Student: How does the starting minibinder sit on its target, a putative two-component response regulator from Yersinia?

Starting design: MSEEKREELEAIVREFARESTPEEREAGVRGVAGLVRMERARRLGIPPSEVTPEQFDFEKLSGDAAILARIVVRAFRAEGFDVRPSDLRAAAQ

Target: MNKSISALIIDQHPLIRHVVRGLIECKGGKVYETGEELESIKMASIYKPSIIVIDFVGYKNVQLNLIQKLMLMSPESKVLIYTSLTSIYYLKMCLGIGVRGYVYKKDDVINLDGAIDAVMSGYCCFPQLDLPVNA

Backbone model:
Amino acid sequence: MNKSISALIIDQHPLIRHVVRGLIECKGGKVYETGEELESIKMASIYKPSIIVIDFVGYKNVQLNLIQKLMLMSPESKVLIYTSLTSIYYLKMCLGIGVRGYVYKKDDVINLDGAIDAVMSGYCCFPQLDLPVNA
Amino acid sequence: MSEEKREELEAIVREFARESTPEEREAGVRGVAGLVRMERARRLGIPPSEVTPEQFDFEKLSGDAAILARIVVRAFRAEGFDVRPSDLRAAAQ
């Protein structure tokens, strides 16, 4: 059991936060969670979690600013996006700012479980891009 | 799971049912079904991908994830959605 996992879960929906908490606690991880943007920044600064699992959709600020603020407050945290937003535009923007993964809520939760493991092991986890070679 | 926690979870699920989009509801159902699969896999000592549909009988399981799954079915129904245990099993696949 890896006791070094500490997670901050940021999502407006308490049921979703409960699901993600369950995945992380099954790995022996410690969980902090919030649905509030300002609280999330404070918690990242205080707890310096090893991983942040966030859905940025639904917060009122410029969407990527929250992710960048979290990374500033906790530079050692690996950021994993868990969202219903399937736009390749946002996927590429998140890649550009250095997130370690992007997982769709519409997919089997096993994908998120595996992405947490991969990211904590030093890898990145992103959906297969439908970028046709020489299309 | 304590009675207080069960009451909290039911309130969370009812609010989620009322406020969520269809896509968010589906994500919630998939998440809970996945927790049941993970809990079952851990108890059986097998990978989650090897858990069979017959092993998903959360109506008879005693773990916290199975209790939550029953709460989800009940609370969604109470909010007017026709959700059955078979819908959660299908969502886990």
């Amino acid at each position: 059991m890896n006791k070094s996992i500490s997670a901050l879960i940021i999502d407006q929906h308490p049921l979703i936060r409960h699901v993600v908490r369950g995945l992380i606690e099954c790995k022996g991880g410690k969980v902090y969670e919030t649905g509030e943007e300002l609280e999330s920044i404070k918690m990242a600064s205080i707890y310096k979690p090893s991983i942040i699992v966030i859905d940025f959709v639904g917060y009122k600020n410029v969407q990527l600013n929250l992710i960048q603020k979290l990374m500033l407050m906790s530079p050692e945290s690996k950021v994993l996006i868990y969202t219903s937003l399937t736009s390749i535009y946002y996927l590429k923007m998140c890649l550009g700012i250095g997130v370690r993964g992007y997982v769709y809520k519409k997919d089997d939760v096993i994908n998120l479980d595996g992405a947490i493991d991969a990211v904590m092991s030093g890898y990145c986890c992103f959906p297969q891009l439908d970028l046709p070679v020489n299309a | 799971m304590s009675e207080e926690k069960r009451e909290e979870l039911e309130a969370i699920v009812r609010e989620f049912a009322r406020e969520s989009t269809p896509e968010e509801r589906e994500a919630g159902v998939r998440g809970v079904a996945g927790l049941v699969r993970m809990e079952r896999a851990r108890r059986l000592g097998i990978p989650p991908s090897e858990v069979t549909p017959e092993q998903f009988d959360f109506e008879k399981l005693s773990g916290d994830a199975a209790i939550l799954a029953r709460i989800v079915v009940r609370a969604f129904r109470a909010e007017g959605f026709d959700v059955r245990p078979s819908d959660l099993r299908a969502a886990a696949q």

Tutor: On the binder's first helix, Leu9, Ile12 and Phe16 cover the target's His13, Pro14, Leu15 and His18. On its second, Glu24 hydrogen-bonds to target His13, Arg30 hydrogen-bonds to the backbone of target Lys106, and Arg37 forms a salt bridge with target Asp108. Binder Leu35 lies against target Val19, Gly22 and Leu23, while Leu68, on the third helix, reaches target Leu15. All structures here, and all verdicts on binding, are computed rather than measured.

Student: With that as the parent sequence, what does p.Leu68Thr/p.Ala92Lys do?

Tutor: Predicted binding is about the same, so neither swap is kept. Position 68 trades a nonpolar contact with target Leu15 for a hydrogen bond to target His18, perhaps an even exchange. On the fourth helix, Ala92 only grazes target Asp108, and lysine finds no lasting partner.

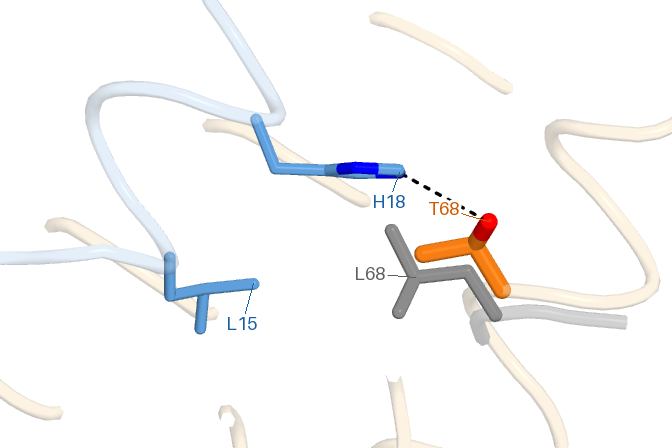
Swap p.Leu68Thr is shown with the old side chain in gray, the new one in orange, and target Leu15 and His18 in blue. Dashes in these pictures mark polar contacts in a single prediction; the description keeps to bonds found in a majority of the models.

Student: What about p.Glu24Asp?

Tutor: This variant is predicted to bind more tightly and becomes the parent sequence. Aspartate keeps the negative charge on a shorter side chain. Both residues touch and hydrogen-bond to target His13, so the contacts don't explain the gain.

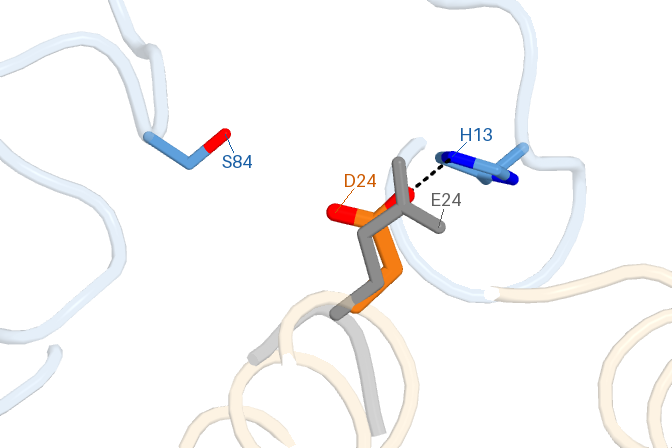
Swap p.Glu24Asp appears beside target His13 and Ser84.

Student: And p.Glu15Gln?

Tutor: Computed binding is essentially unchanged, and the parent sequence stays. Neither glutamate nor its neutral counterpart keeps a steady hold on the target from this first-helix position.

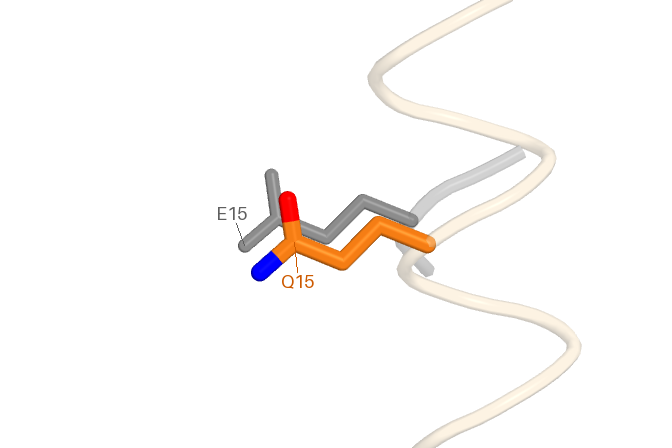
Swap p.Glu15Gln is shown with no target residue near enough to draw.

Student: How does p.Lys5Met/p.Arg30Met fare?

Tutor: Predicted binding is weaker, and the pair is dropped. On the first helix, position 5 loses only a faint touch on target His18. Met30 merely brushes the target loop from Lys105 to Asp108, and its side chain cannot donate arginine's hydrogen bond. That seems the likelier cause, though the trial doesn't separate the swaps.

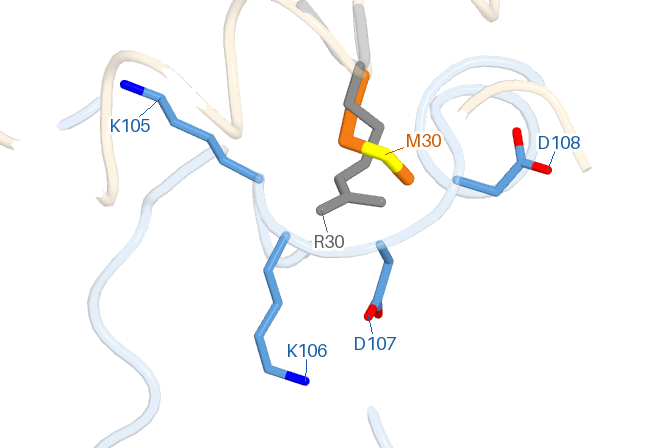
Swap p.Arg30Met is drawn with target Lys105, Lys106, Asp107 and Asp108.

Student: What happens with p.Glu15Gln/p.Gly31Ile?

Tutor: Computed binding goes up, and both swaps enter the parent sequence. Gly31, on the second helix, hardly reaches target Val19 and Val109, whereas isoleucine nestles against both. Gln15 now meets target Pro14. Nearby, binder Leu35 exchanges target Leu23 for Val109, while binder Asp24 and Val32 ease away from target His13 and Leu15, respectively. Since p.Glu15Gln alone made little difference, the gain probably comes from Ile31 filling a hydrophobic gap.

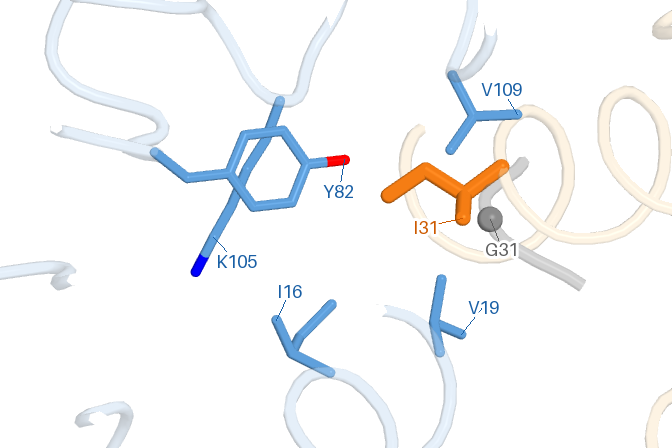
Swap p.Gly31Ile is shown among target Ile16, Val19, Tyr82, Lys105 and Val109.

Student: What comes of p.Leu9His/p.Ala27His?

Tutor: The pair is predicted to diminish binding greatly and is set aside. In the parent sequence, Leu9 leans on target His18, and Ala27 skims target Lys105 and Lys106. The variant can't be placed reliably, so its contacts are unknown. Histidine may be too polar at 9 or too bulky at 27.

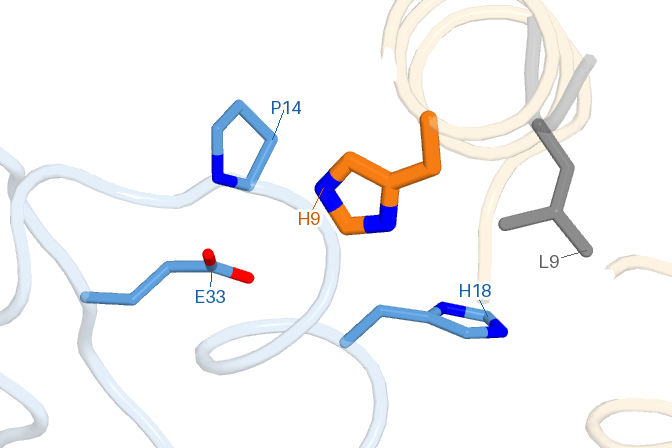
Swap p.Leu9His appears with target Pro14, His18 and Glu33.

Student: And p.Ser20Asn/p.Arg30Glu?

Tutor: Predicted binding is far weaker, so the parent sequence stands. Ser20, in a binder loop, had only a light touch on target His13, while Arg30 bonded to the backbone of target Lys106. No trustworthy arrangement emerges for the variant. Glutamate cannot stand in as a donor to a backbone carbonyl and might be repelled by target Asp107 and Asp108, though Asn20 could contribute too.

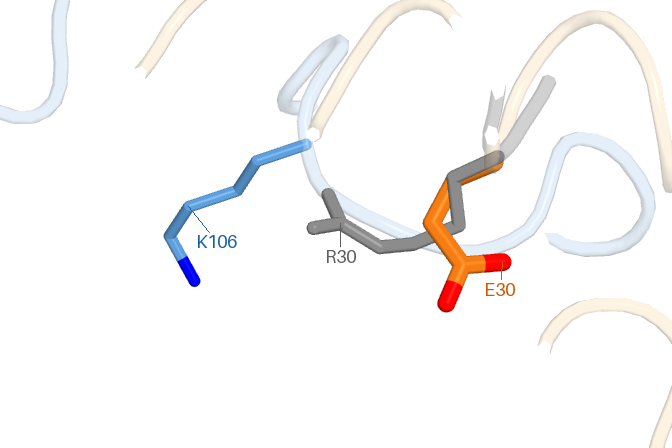
Swap p.Arg30Glu is drawn beside target Lys106.

Student: What does p.Arg30Tyr do alone?

Tutor: Computed binding goes down steeply, and the swap is discarded. Tyrosine rests against target Lys106 and Asp107 without the backbone hydrogen bond, and the binder shifts. Its Ile31 moves from target Val19 and Val109 to Leu15 and Ile16, its Leu9 leaves target His18, and its Arg37 picks up target Ile110. This suggests that Arg30 holds the wider interface in register.

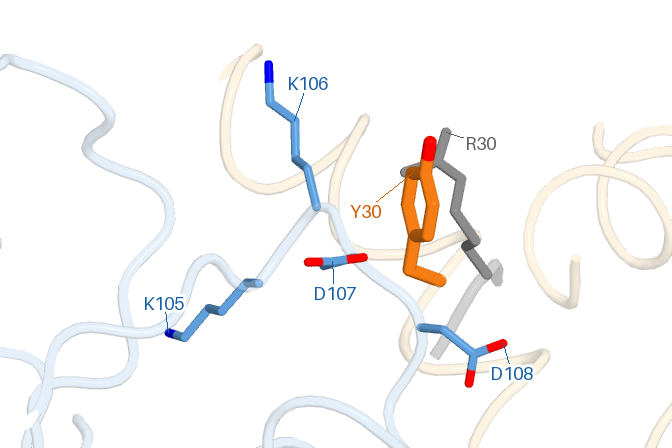
Swap p.Arg30Tyr is shown with target Lys105, Lys106, Asp107 and Asp108.

Student: How about p.Phe16Leu/p.Leu68Arg?

Tutor: That design is predicted to bind much worse and isn't retained. Phe16 had covered target His13, Leu15 and Ile16, with binder Leu68 also against that leucine. There is no dependable model of the new contacts, but either shrinking the aromatic side chain or bringing a charge to this largely nonpolar patch could be costly.

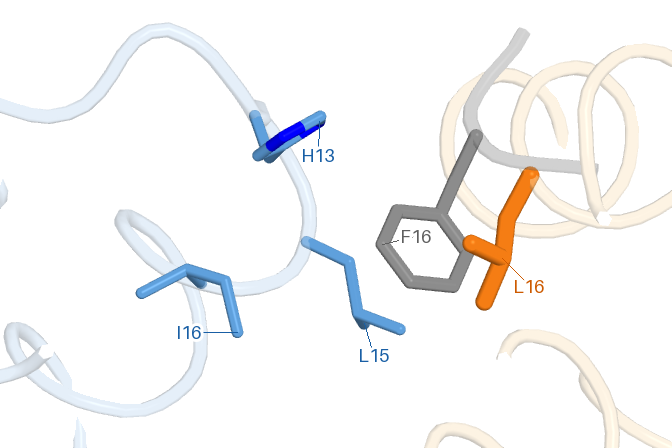
Swap p.Phe16Leu appears with target His13, Leu15 and Ile16.

Student: What is the result of p.Gln15Tyr/p.Asp24Glu?

Tutor: Predicted binding is stronger, making this the parent sequence. Tyr15 contacts target Pro14 as glutamine did, and aromatic rings often stack well on proline. Position 24 returns to glutamate, lightly touching target His13 and Ser84, where aspartate grazed only the serine. Aspartate was preferred earlier, so tyrosine is a plausible source of the gain, but the surroundings have changed and neither swap is isolated here.

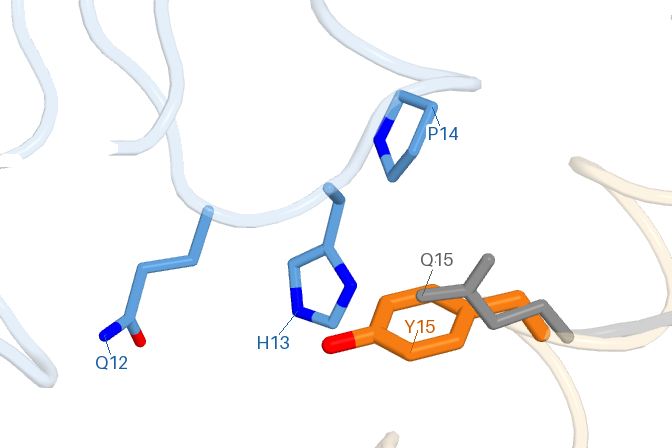
Swap p.Gln15Tyr is drawn with target Gln12, His13 and Pro14.

Student: And p.Glu24Leu/p.Arg30Tyr?

Tutor: This variant is predicted to bind far more weakly and is dropped. Leu24 sits closer against target His13, Ser84 and Lys105, but carries no charge. Tyr30 again replaces the backbone hydrogen bond with contact to target Lys106 and Asp107. Binder Ile31 and Leu35 lose target Val109, and binder Leu9 loses target His18. Tyr30 was damaging alone, so leucine's share is unclear.

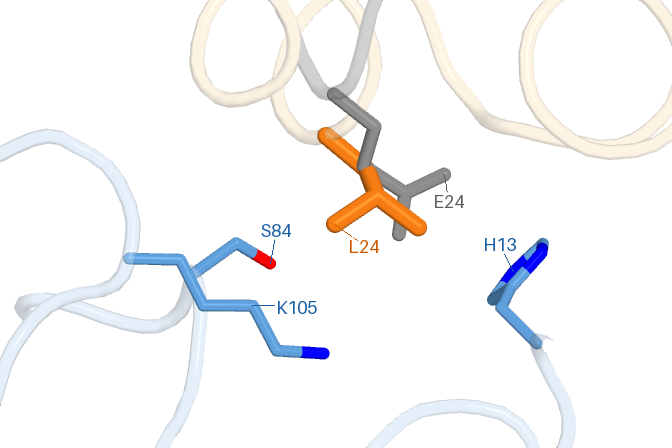
Swap p.Glu24Leu is shown near target His13, Ser84 and Lys105.

Student: What about p.Ile12Leu/p.Ile31Leu?

Tutor: Computed binding goes down sharply, so both isoleucines stay. Leu12 keeps target Pro14 and His18 but loses Leu15, while Leu31 still meets target Val19 and Val109. That small change hardly explains so large a drop. Leucine has isoleucine's size with different branching, so shape probably matters at one or both sites.

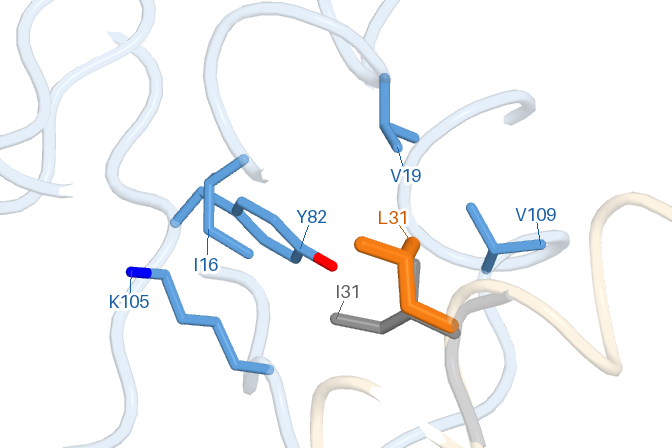
Swap p.Ile31Leu appears among target Ile16, Val19, Tyr82, Lys105 and Val109.

Student: How does the trial of p.Phe16Val/p.Leu35Phe turn out?

Tutor: It is predicted to diminish binding substantially, leaving the parent sequence as it is. Val16 touches target His13 and Pro14 but misses Leu15 and Ile16, and binder Ile12 also loses target Leu15. Phe35 keeps target Val19 and trades Val109 for Gly22 and Leu23. New contacts, including a backbone hydrogen bond between binder Glu24 and target His13, apparently don't offset the poorer cover of the hydrophobic patch. Either swap could be responsible.

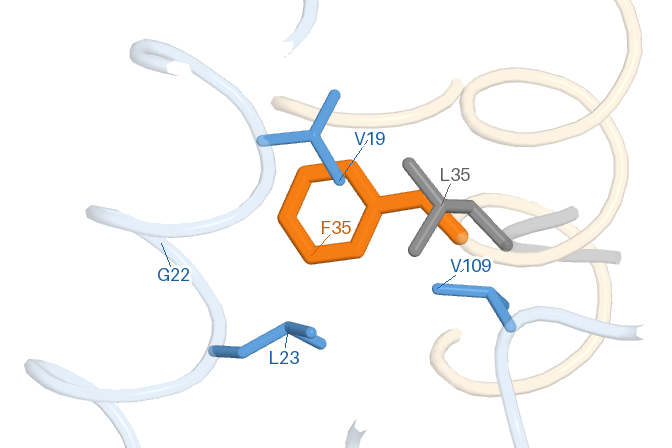
Swap p.Leu35Phe is drawn with target Val19, Gly22, Leu23 and Val109.

Student: What does p.Ile12Val/p.Arg30Asp do?

Tutor: Predicted binding is much weaker, and neither swap is carried forward. The smaller Val12 retains target Pro14 but not Leu15 or His18. Asp30 loses the bond to target Lys106 and has no stable partner. Binder Tyr15 and Phe16 also lose target Pro14 and Ile16, respectively, although binder Met38, Leu68 and Val72 gain contacts. The result fits the other Arg30 replacements, with Val12 possibly adding to the cost.

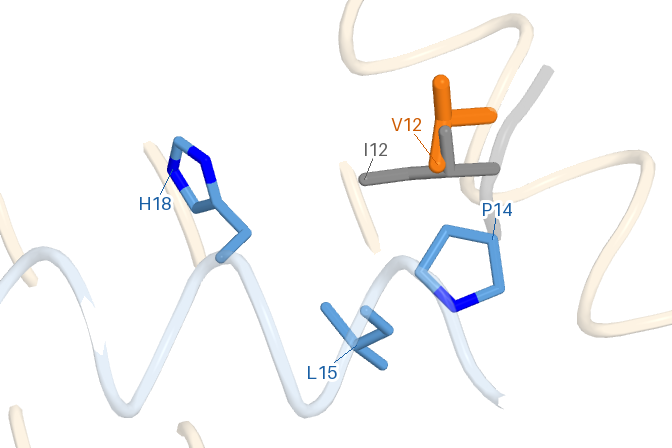
Swap p.Ile12Val is shown beside target Pro14, Leu15 and His18.

Student: And p.Glu24Ser by itself?

Tutor: The design is predicted to bind far worse, so Glu24 stays. Glutamate only brushes target His13 and Ser84, and the serine variant has no reliable placement, so contacts don't account for this. Since both acidic residues serve here, negative charge near target His13 and Lys105 may be what matters.

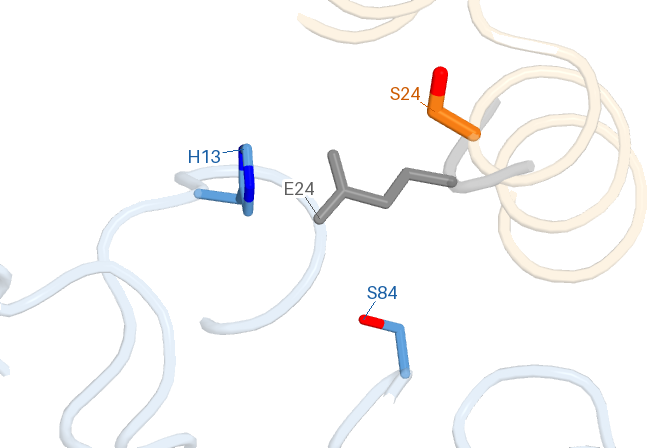
Swap p.Glu24Ser appears with target His13 and Ser84.

Student: What happens with p.Phe16Trp/p.Ile31Lys?

Tutor: Computed binding goes down a long way, and the pair is rejected. Phe16 had fitted against target His13, Leu15 and Ile16, and Ile31 against target Val19 and Val109, but the new complex is too uncertain to read. Tryptophan may be too large, or lysine may force a charge between the valines.

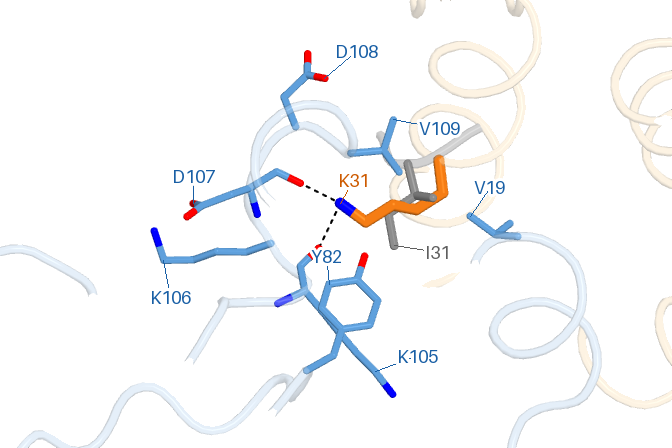
Swap p.Ile31Lys is drawn with target Val19, Tyr82 and the stretch from Lys105 to Val109.

Student: Which design comes out best overall?

Tutor: The one carrying p.Glu15Tyr/p.Gly31Ile relative to the start, with position 24 back at glutamate. It is predicted to bind far more tightly than the starting design, and its interface is modelled with confidence.

Best design: MSEEKREELEAIVRYFARESTPEEREAGVRIVAGLVRMERARRLGIPPSEVTPEQFDFEKLSGDAAILARIVVRAFRAEGFDVRPSDLRAAAQ

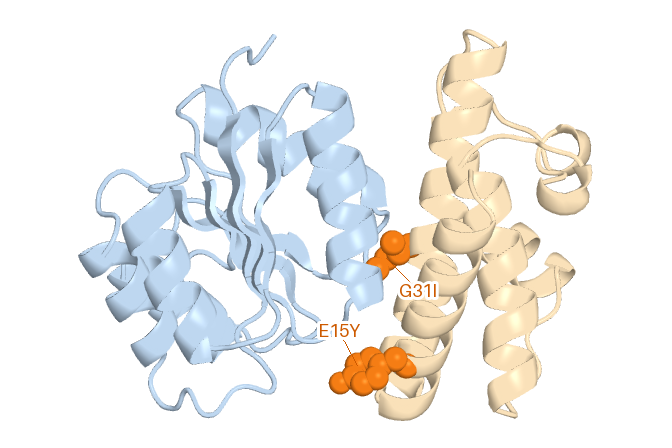
The whole complex shows the target in pale blue and the binder in pale orange, with side chains that differ from the start as orange spheres.

Student: So what does this target want from a binder?

Tutor: The predictions favor closely fitted nonpolar side chains with polar anchors alongside. On the binder's first helix, Leu9, Ile12, Tyr15 and Phe16 cover the target's His13 to Ile16 and His18, with an aromatic ring beside its Pro14. On the second, Ile31 and Leu35 cover target Val19 and Val109. The favored anchors are Arg30, donating a hydrogen bond to the backbone of target Lys106, and an acidic residue at 24. Binder Arg37 also pairs with target Asp108, though no trial tests it.

The clearest things to avoid are tyrosine at 30 and serine at 24, and every variant lacking Arg30 has weaker predicted binding. Paired swaps argue, less specifically, against resizing Phe16, reshaping Ile12, Ile31 or Leu35, and putting charges on the hydrophobic face.